# Designing a minibinder for the DjlA N-terminal domain

The target is a co-chaperone DjlA N-terminal domain-containing protein from Planctomycetota.

Target sequence: MRGLQQRKFFNELEDAIVDRLHADARSEGARDDLARQTGISDASLLSELTELGFTTRTLIALRLIPLVLVAWADHRVDTGERQAVLDAASKLGIRPESEAYMMLDHWLREVPPRESVDAWKRYMRDAMGRLSQRARVKLASFFRAQMTAIAKASGGQFGFGKVSGKERQVIDGFMNTLCH

Starting binder: DEEEERLIRILQRLVPALERAARERASSSSFSPNFFSLFFAAFYIIKHSESSSNPEIKRLRRRLVDLLEEILE

Computed backbone of the complex, before any changes:
Amino acid sequence: MRGLQQRKFFNELEDAIVDRLHADARSEGARDDLARQTGISDASLLSELTELGFTTRTLIALRLIPLVLVAWADHRVDTGERQAVLDAASKLGIRPESEAYMMLDHWLREVPPRESVDAWKRYMRDAMGRLSQRARVKLASFFRAQMTAIAKASGGQFGFGKVSGKERQVIDGFMNTLCH
Amino acid sequence: DEEEERLIRILQRLVPALERAARERASSSSFSPNFFSLFFAAFYIIKHSESSSNPEIKRLRRRLVDLLEEILE
């Protein structure tokens, strides 16, 4: 039961994000939150985006999944690693009081379902497929920089400033998915 | 239809938002902190509208992709 509901949530993120989030899209402050995250100042555009279900929560899921995958490269995240990853995420702009920080904290204790990760990969591959190879490489390097920062923070096999072999394999596999 | 007219309005408003981002990128050597979120906002609408065969929607989607390419340069 519980696993089915979690899988359903992430499958809905891929297939029809809009329907699940409509109530949240009309909440007080949803437009302000989206403006802060996107830098968009056009109030009509922000209102239309939120009415279609594009919200800060959507951005949170798209941003966090690659970071969480790196943290779970060794198939475990202990308390010390979790705190180190949360500290690194704060330096990347994920503030401790934010919904993104709380979601990251949750996923560092309970790995996202495989179906949700696969749905994320399909979404990103489709989005990247609409770009030239040069643009895909540029965007992928942006993801690589953030994933590498998380890998170094988690301590890997050797601690400070090191990326473990398993973390490197996760990052390289992710880059291959994005650059195809 | 009415959904397509709505999509056209959204896409039309996204164009100047991305044009501003491209100008800011060109006058700076770094990405703005908001780039990632703006990128995903654009692709969310591109994907939301992908089933439409409306020629104006197709043109605007192509324009958005071109702007994203420019920003990533």

All structures and effects described here are computed predictions, and none has been measured.

1. The first step changes binder arginine 6 to tyrosine and phenylalanine 43 to methionine. Arg6 forms salt bridges with the target's Glu48 and Glu51, while Phe43 rests on its Ala127 and Arg130. The pair is predicted to be neutral, so the starting design remains the running best. Tyr6 hydrogen-bonds to Glu51, and Met43 also reaches target Leu131, perhaps offsetting the lost salt bridges.

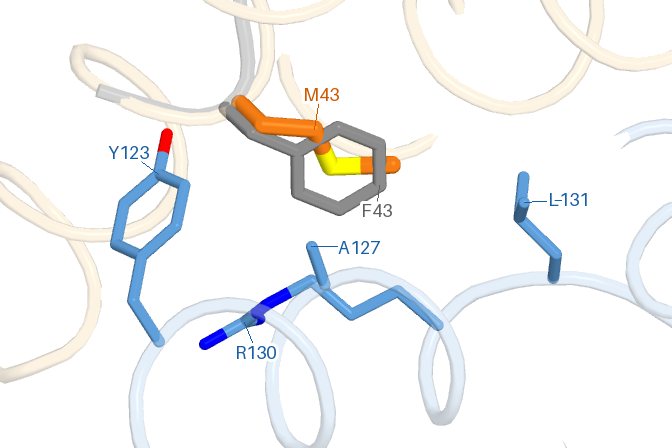
Phenylalanine 43 to methionine, with the old side chain gray, the new one orange, and target Ala127, Arg130 and Leu131 blue. Only one of the repeated predictions is pictured each time, with dashes for its possible hydrogen bonds; the text goes by what most predictions agree on, which may be fewer bonds.

2. Phenylalanine 40 to tryptophan is paired with glutamate 50 to lysine, both in helix 2. Phe40 sits among the target's Phe54, Leu62, Tyr123, Met124 and Phe143; Glu50 pairs with its Arg130, close to Asp126. The modelled interaction gets weaker, and neither substitution is kept. Lys50 switches to Asp126, while Trp40 trades Tyr123 for target Leu59. The larger ring may shift the helix, since binder Asn34 loses its hydrogen bonds to the target backbone.

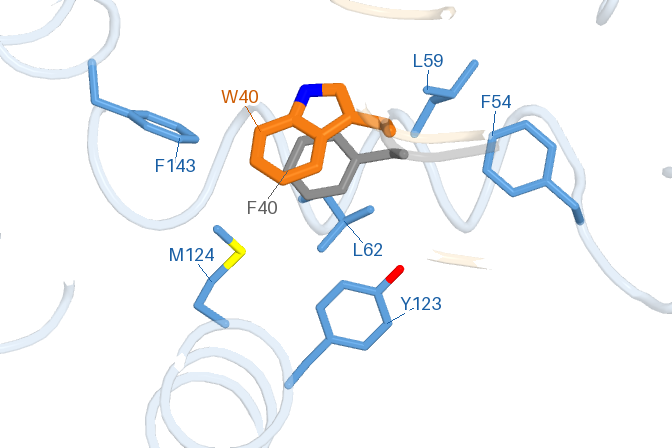
Phenylalanine 40 to tryptophan, among target Phe54, Leu59, Leu62 and Tyr123.

3. This step takes arginine 20 to phenylalanine, serine 37 to arginine and isoleucine 45 to aspartate. Arg20 grazes target Ser41, Ser37 hydrogen-bonds to the backbone of target Gln37, and Ile45 meets target Leu49. The variant is far less likely to bind, by the model, and is dropped. It has no reliable placement, though crowding at position 37 and a charge against leucine are plausible causes.

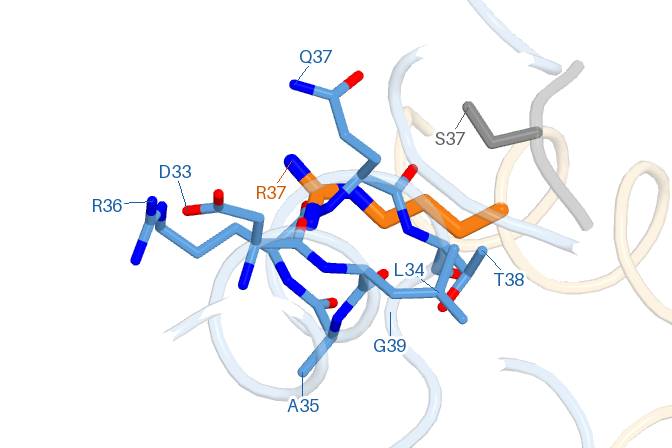
Serine 37 to arginine, overlaid on the earlier pose near target Arg36, Gln37 and Thr38.

4. Next come tyrosine 44 to glutamate and leucine 72 to valine. Tyr44 lies against the target's Leu52 and Phe54, hydrogen-bonding to the Leu52 backbone; Leu72, in helix 3, touches its Leu131, Ala135, Lys138 and Leu139. The pair is predicted to impair binding severely and is discarded. No dependable complex emerges. Both substitutions remove nonpolar surface, and glutamate probably pays heavily for shedding water beside hydrophobic residues.

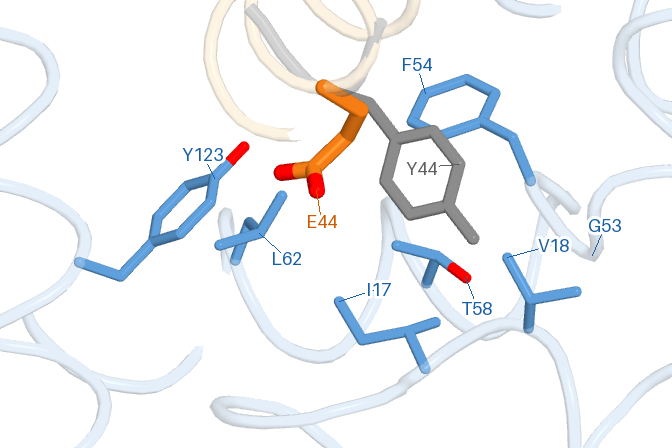
Tyrosine 44 to glutamate, overlaid on the earlier pose near target Phe54, Leu62 and Tyr123.

5. Arginine 6 to tyrosine is combined with isoleucine 46 to leucine and glutamate 50 to glycine. Arg6 pairs with target Glu48 and Glu51, while Ile46 and Glu50 both engage target Arg130. The combination is expected to hurt greatly, and the running best stands. The model cannot place this variant with confidence. Removing salt bridges at both sites while putting flexible glycine into a helix may be too costly.

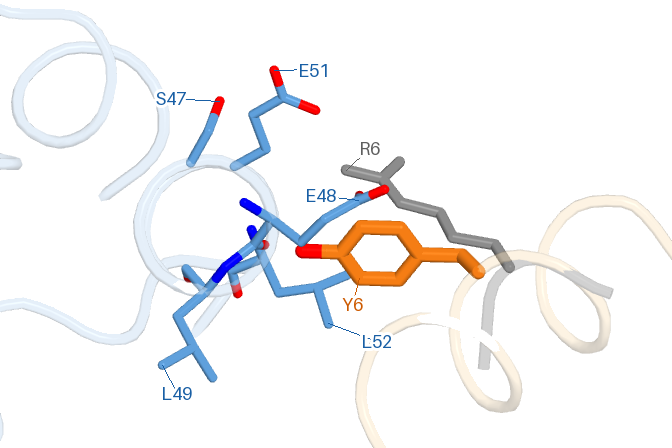
Arginine 6 to tyrosine, overlaid on the earlier pose beside target Glu48, Glu51 and Leu52.

6. Phenylalanine 31 to isoleucine accompanies phenylalanine 43 to methionine. Phe31, in a loop, has no lasting target contact; Phe43 touches the target's Ala127 and Arg130. These substitutions are predicted to improve binding, and the variant becomes the running best. Met43 again reaches target Leu131, suggesting that a flexible chain suits this surface, while Ile31 finds no steady partner. Methionine's share is uncertain, since step 1 included it without a net gain.

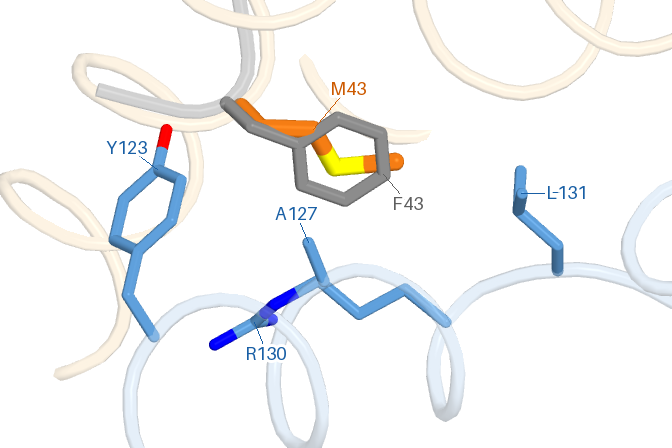
Phenylalanine 43 to methionine, beside target Ala127, Arg130 and Leu131.

7. The substitutions are isoleucine 46 to valine and histidine 48 to tyrosine. Ile46 leans on target Arg130, and His48 on target Leu52. Predicted binding is essentially unchanged, and neither is retained. Both contacts survive, and Tyr48 extends to the target's Gln6 and Arg7. Added contact with such flexible polar side chains may be worth little.

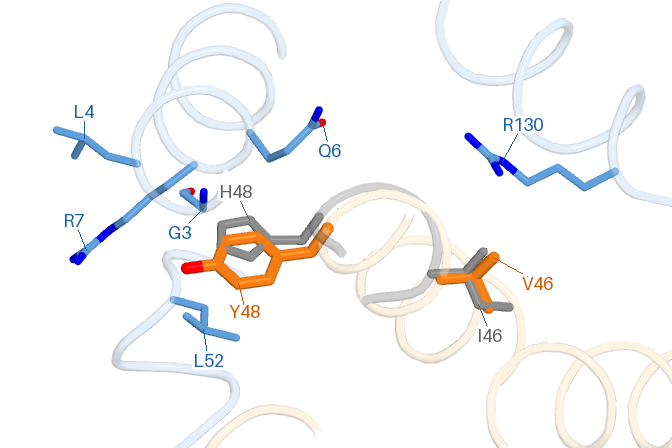
Histidine 48 to tyrosine and isoleucine 46 to valine, with target Gln6, Arg7, Leu52 and Arg130.

8. This step changes phenylalanine 36 to valine, serine 51 to glycine and leucine 68 to isoleucine. Phe36 contacts the target's Leu139, Phe142 and Phe143, Ser51 touches its Arg2, and Leu68 has no steady partner. The modelled interaction gets stronger, and all three are carried forward. Val36 keeps both phenylalanines, Gly51 lets go of Arg2, and Ile68 brushes target Leu131. Binder Phe40 now packs against Phe143, so a smaller neighbour may let it settle better.

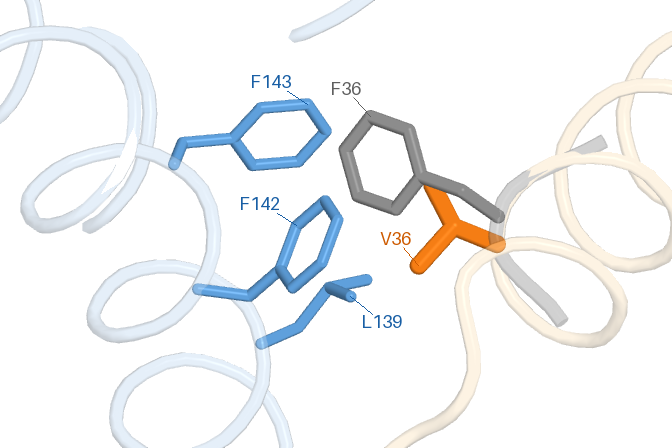
Phenylalanine 36 to valine, against target Leu139, Phe142 and Phe143.

9. Isoleucine 10 to methionine comes with glutamate 50 to methionine. Ile10, in helix 1, touches target Glu48 and Leu52; Glu50 lies between the attraction of target Arg130 and the repulsion of Asp126. The predicted effect is neutral, leaving the running best unchanged. Met10 adds target Leu45, and Met50 rests on Arg130. Losing the salt bridge and the repulsion together may roughly balance.

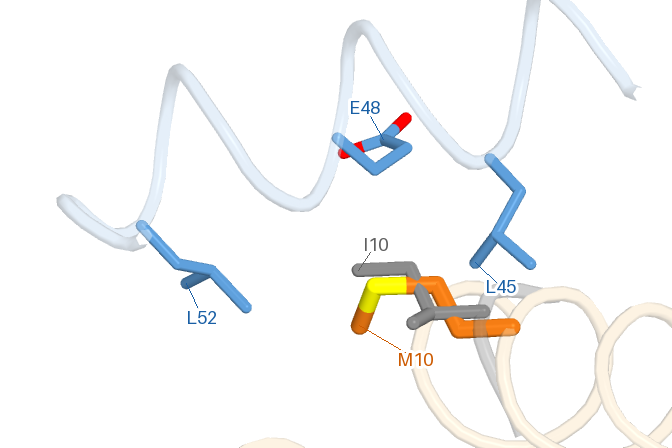
Isoleucine 10 to methionine, near target Leu45, Glu48 and Leu52.

10. Early in helix 2, the changes are proline 33 to aspartate and serine 37 to asparagine. Pro33 skims the target's Gln37 and Phe142; Ser37 touches its Gln37, Thr38 and Leu59. This variant is more likely to bind, by the model, and takes over as the running best. Asp33 forms a salt bridge with target Arg63, and Asn37 hydrogen-bonds to the same arginine while preserving the bond to the Gln37 backbone. Supplying that positive charge with oxygen partners probably explains the pair's benefit.

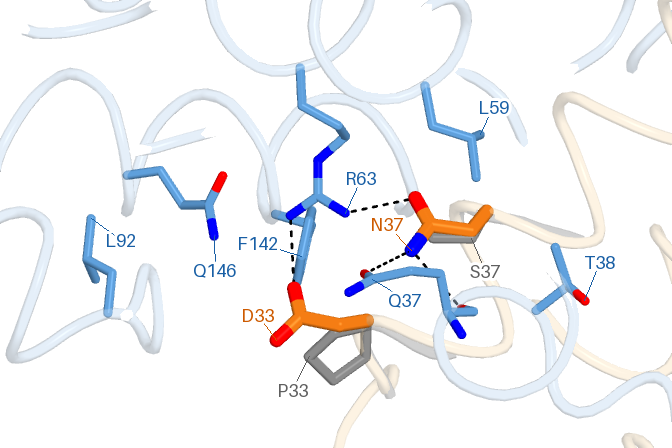
Serine 37 to asparagine and proline 33 to aspartate, with target Gln37, Thr38, Leu59 and Arg63.

11. Valine 36 to leucine is tried with lysine 47 to phenylalanine. Val36 touches the target's Arg63, Phe142 and Phe143, and Lys47 forms a salt bridge with its Asp126. The pair is predicted to be strongly deleterious and is set aside. Phe47 spreads over target Gln6, Tyr123, Asp126, Ala127 and Arg130, but cannot pair with a charge. Leu36 and binder Asn37 both lose their links to Arg63, suggesting that broader packing does not replace these specific interactions.

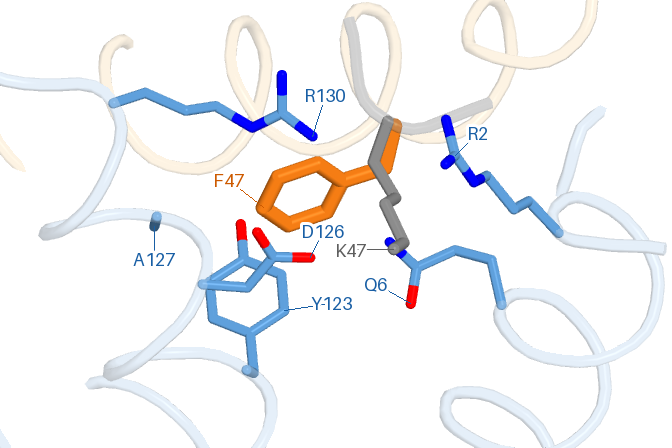
Lysine 47 to phenylalanine, near target Tyr123, Asp126, Ala127 and Arg130.

12. Here the substitutions are valine 36 to glutamate and methionine 43 to leucine. Val36 lies against target Arg63, Phe142 and Phe143, and Met43 against target Ala127, Arg130 and Leu131. The modelled interaction becomes much weaker, so both are rejected. Glu36 gains a salt bridge to Arg63 but loses Phe143, and Leu43 makes only glancing contacts. The new charge pair apparently cannot repay the poorer nonpolar fit.

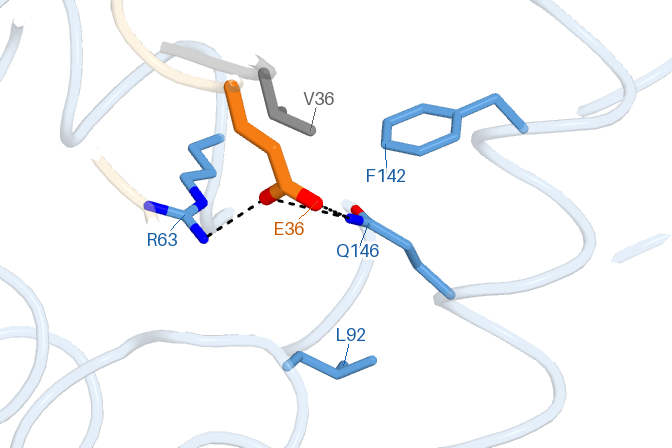
Valine 36 to glutamate, with the old binder overlaid on the new pose near target Arg63 and Phe142.

13. Valine 36 to alanine joins alanine 41 to methionine. Val36 meets the target's Arg63, Phe142 and Phe143, while Ala41 faces its Leu49 and Phe54. A large loss of binding is predicted, and the running best holds. Ala36 retains only Phe142, and Met41 extends to target Thr38 and Ile40. Binder Phe40 loses Phe54 and Asn37 loses its bond to Arg63, as though shrinking one site and enlarging another unseats the helix.

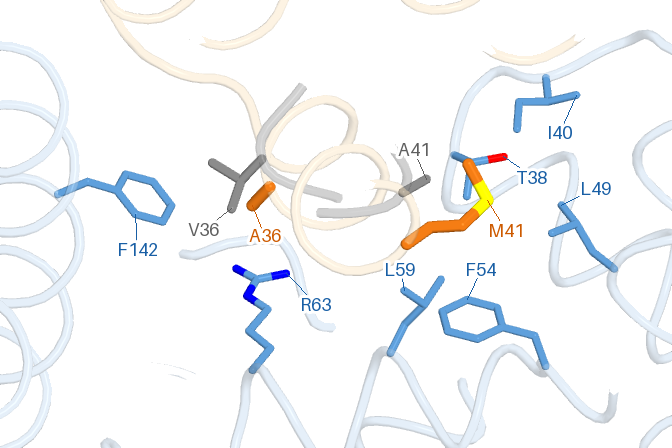
Alanine 41 to methionine and valine 36 to alanine, with target Thr38, Leu49, Phe54 and Phe142.

14. This step changes asparagine 37 to arginine and serine 49 to glycine. Asn37 hydrogen-bonds to target Arg63 and the Gln37 backbone; Ser49 makes no persistent contact. The substitutions are expected to hurt badly and are not kept. Arg37 still bonds to Gln37 but brings a positive charge beside Arg63, and binder Val36 loses Arg63 and target Phe143. Repulsion is a likely cause, consistent with step 3, though glycine may also loosen the helix.

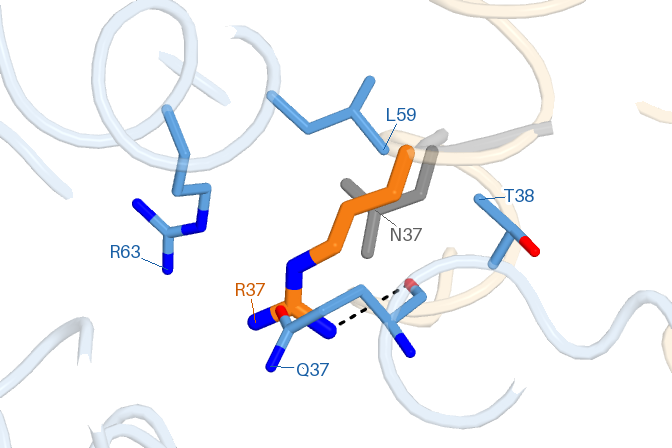
Asparagine 37 to arginine, beside target Gln37, Thr38, Leu59 and Arg63.

15. Arginine 20 to tyrosine is paired with isoleucine 68 to leucine, the starting residue there. Arg20 lightly touches target Gly39 and Ser41, and Ile68 brushes target Leu131. By the model, binding becomes far less likely, and the variant is discarded. Tyr20 has no steady contact, and Leu68 still grazes Leu131. Binder Val36 and Ala41 lose some packing, but the contacts do not readily explain so large an effect.

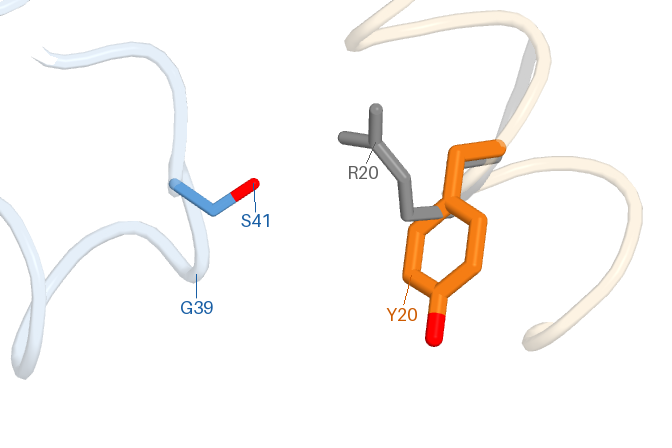
Arginine 20 to tyrosine, near target Gly39 and Ser41.

16. The substitutions are arginine 6 to tyrosine, asparagine 34 to tyrosine and valine 65 to tyrosine. Arg6 pairs with target Glu48 and Glu51, Asn34 touches target Thr38, and Val65 skims target Arg130. Together they are predicted to impair binding, and none is adopted. Tyr6 replaces salt bridges with hydrogen bonds, and Tyr34 moves to target Gly39 and Ile40. Tyr65 bonds to Arg130, perhaps at the expense of binder Ile46, which loses that contact.

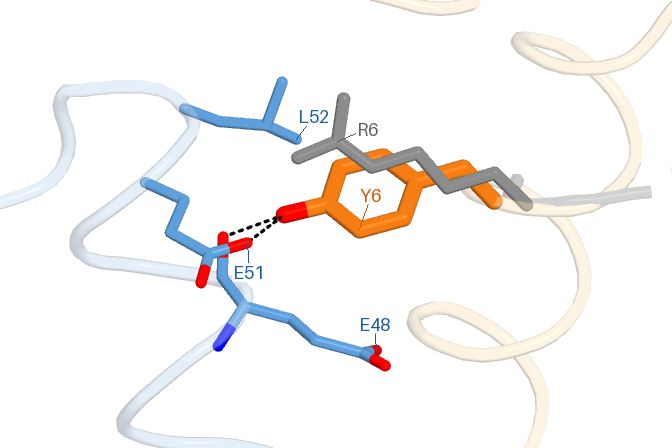
Arginine 6 to tyrosine, beside target Glu48, Glu51 and Leu52.

The best design overall comes from step 10 and is predicted to bind far better than the start, with a confidently modelled interface. It carries Ile31, Asp33, Val36, Asn37, Met43, Gly51 and Ile68.

Final binder: DEEEERLIRILQRLVPALERAARERASSSSISDNFVNLFFAAMYIIKHSEGSSNPEIKRLRRRLVDLIEEILE

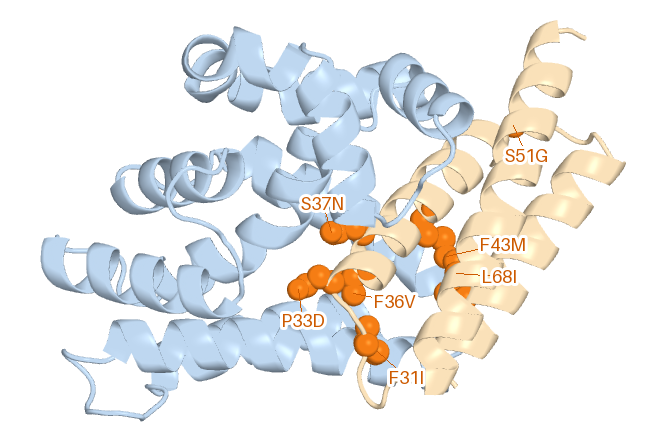
The final complex, with the target pale blue, the binder pale orange, and side chains that differ from the start as orange spheres.

The predictions favor an interface built on binder helix 2, although no substitution was tried alone. Its core is Phe40 and Tyr44 against the target's Phe54 and Tyr123, with Phe39 and flexible Met43 beside target Leu131. Fit appears to matter more than bulk: compact valine at 36 suits target Phe142 and Phe143, while Ala41 and Ile45 cover target Leu49. Leu72 adds nonpolar contact from helix 3.

Around this core, the model favors complementary polar groups: Asp33 and Asn37 for target Arg63, Lys47 for target Asp126, and Arg6 and Arg13 for target Glu48, Glu51 and Asp42. The predictions argue against arginine at 37, acidic residues at 36, 44 or 45, larger side chains at 40 or 41, and glycine within helix 2.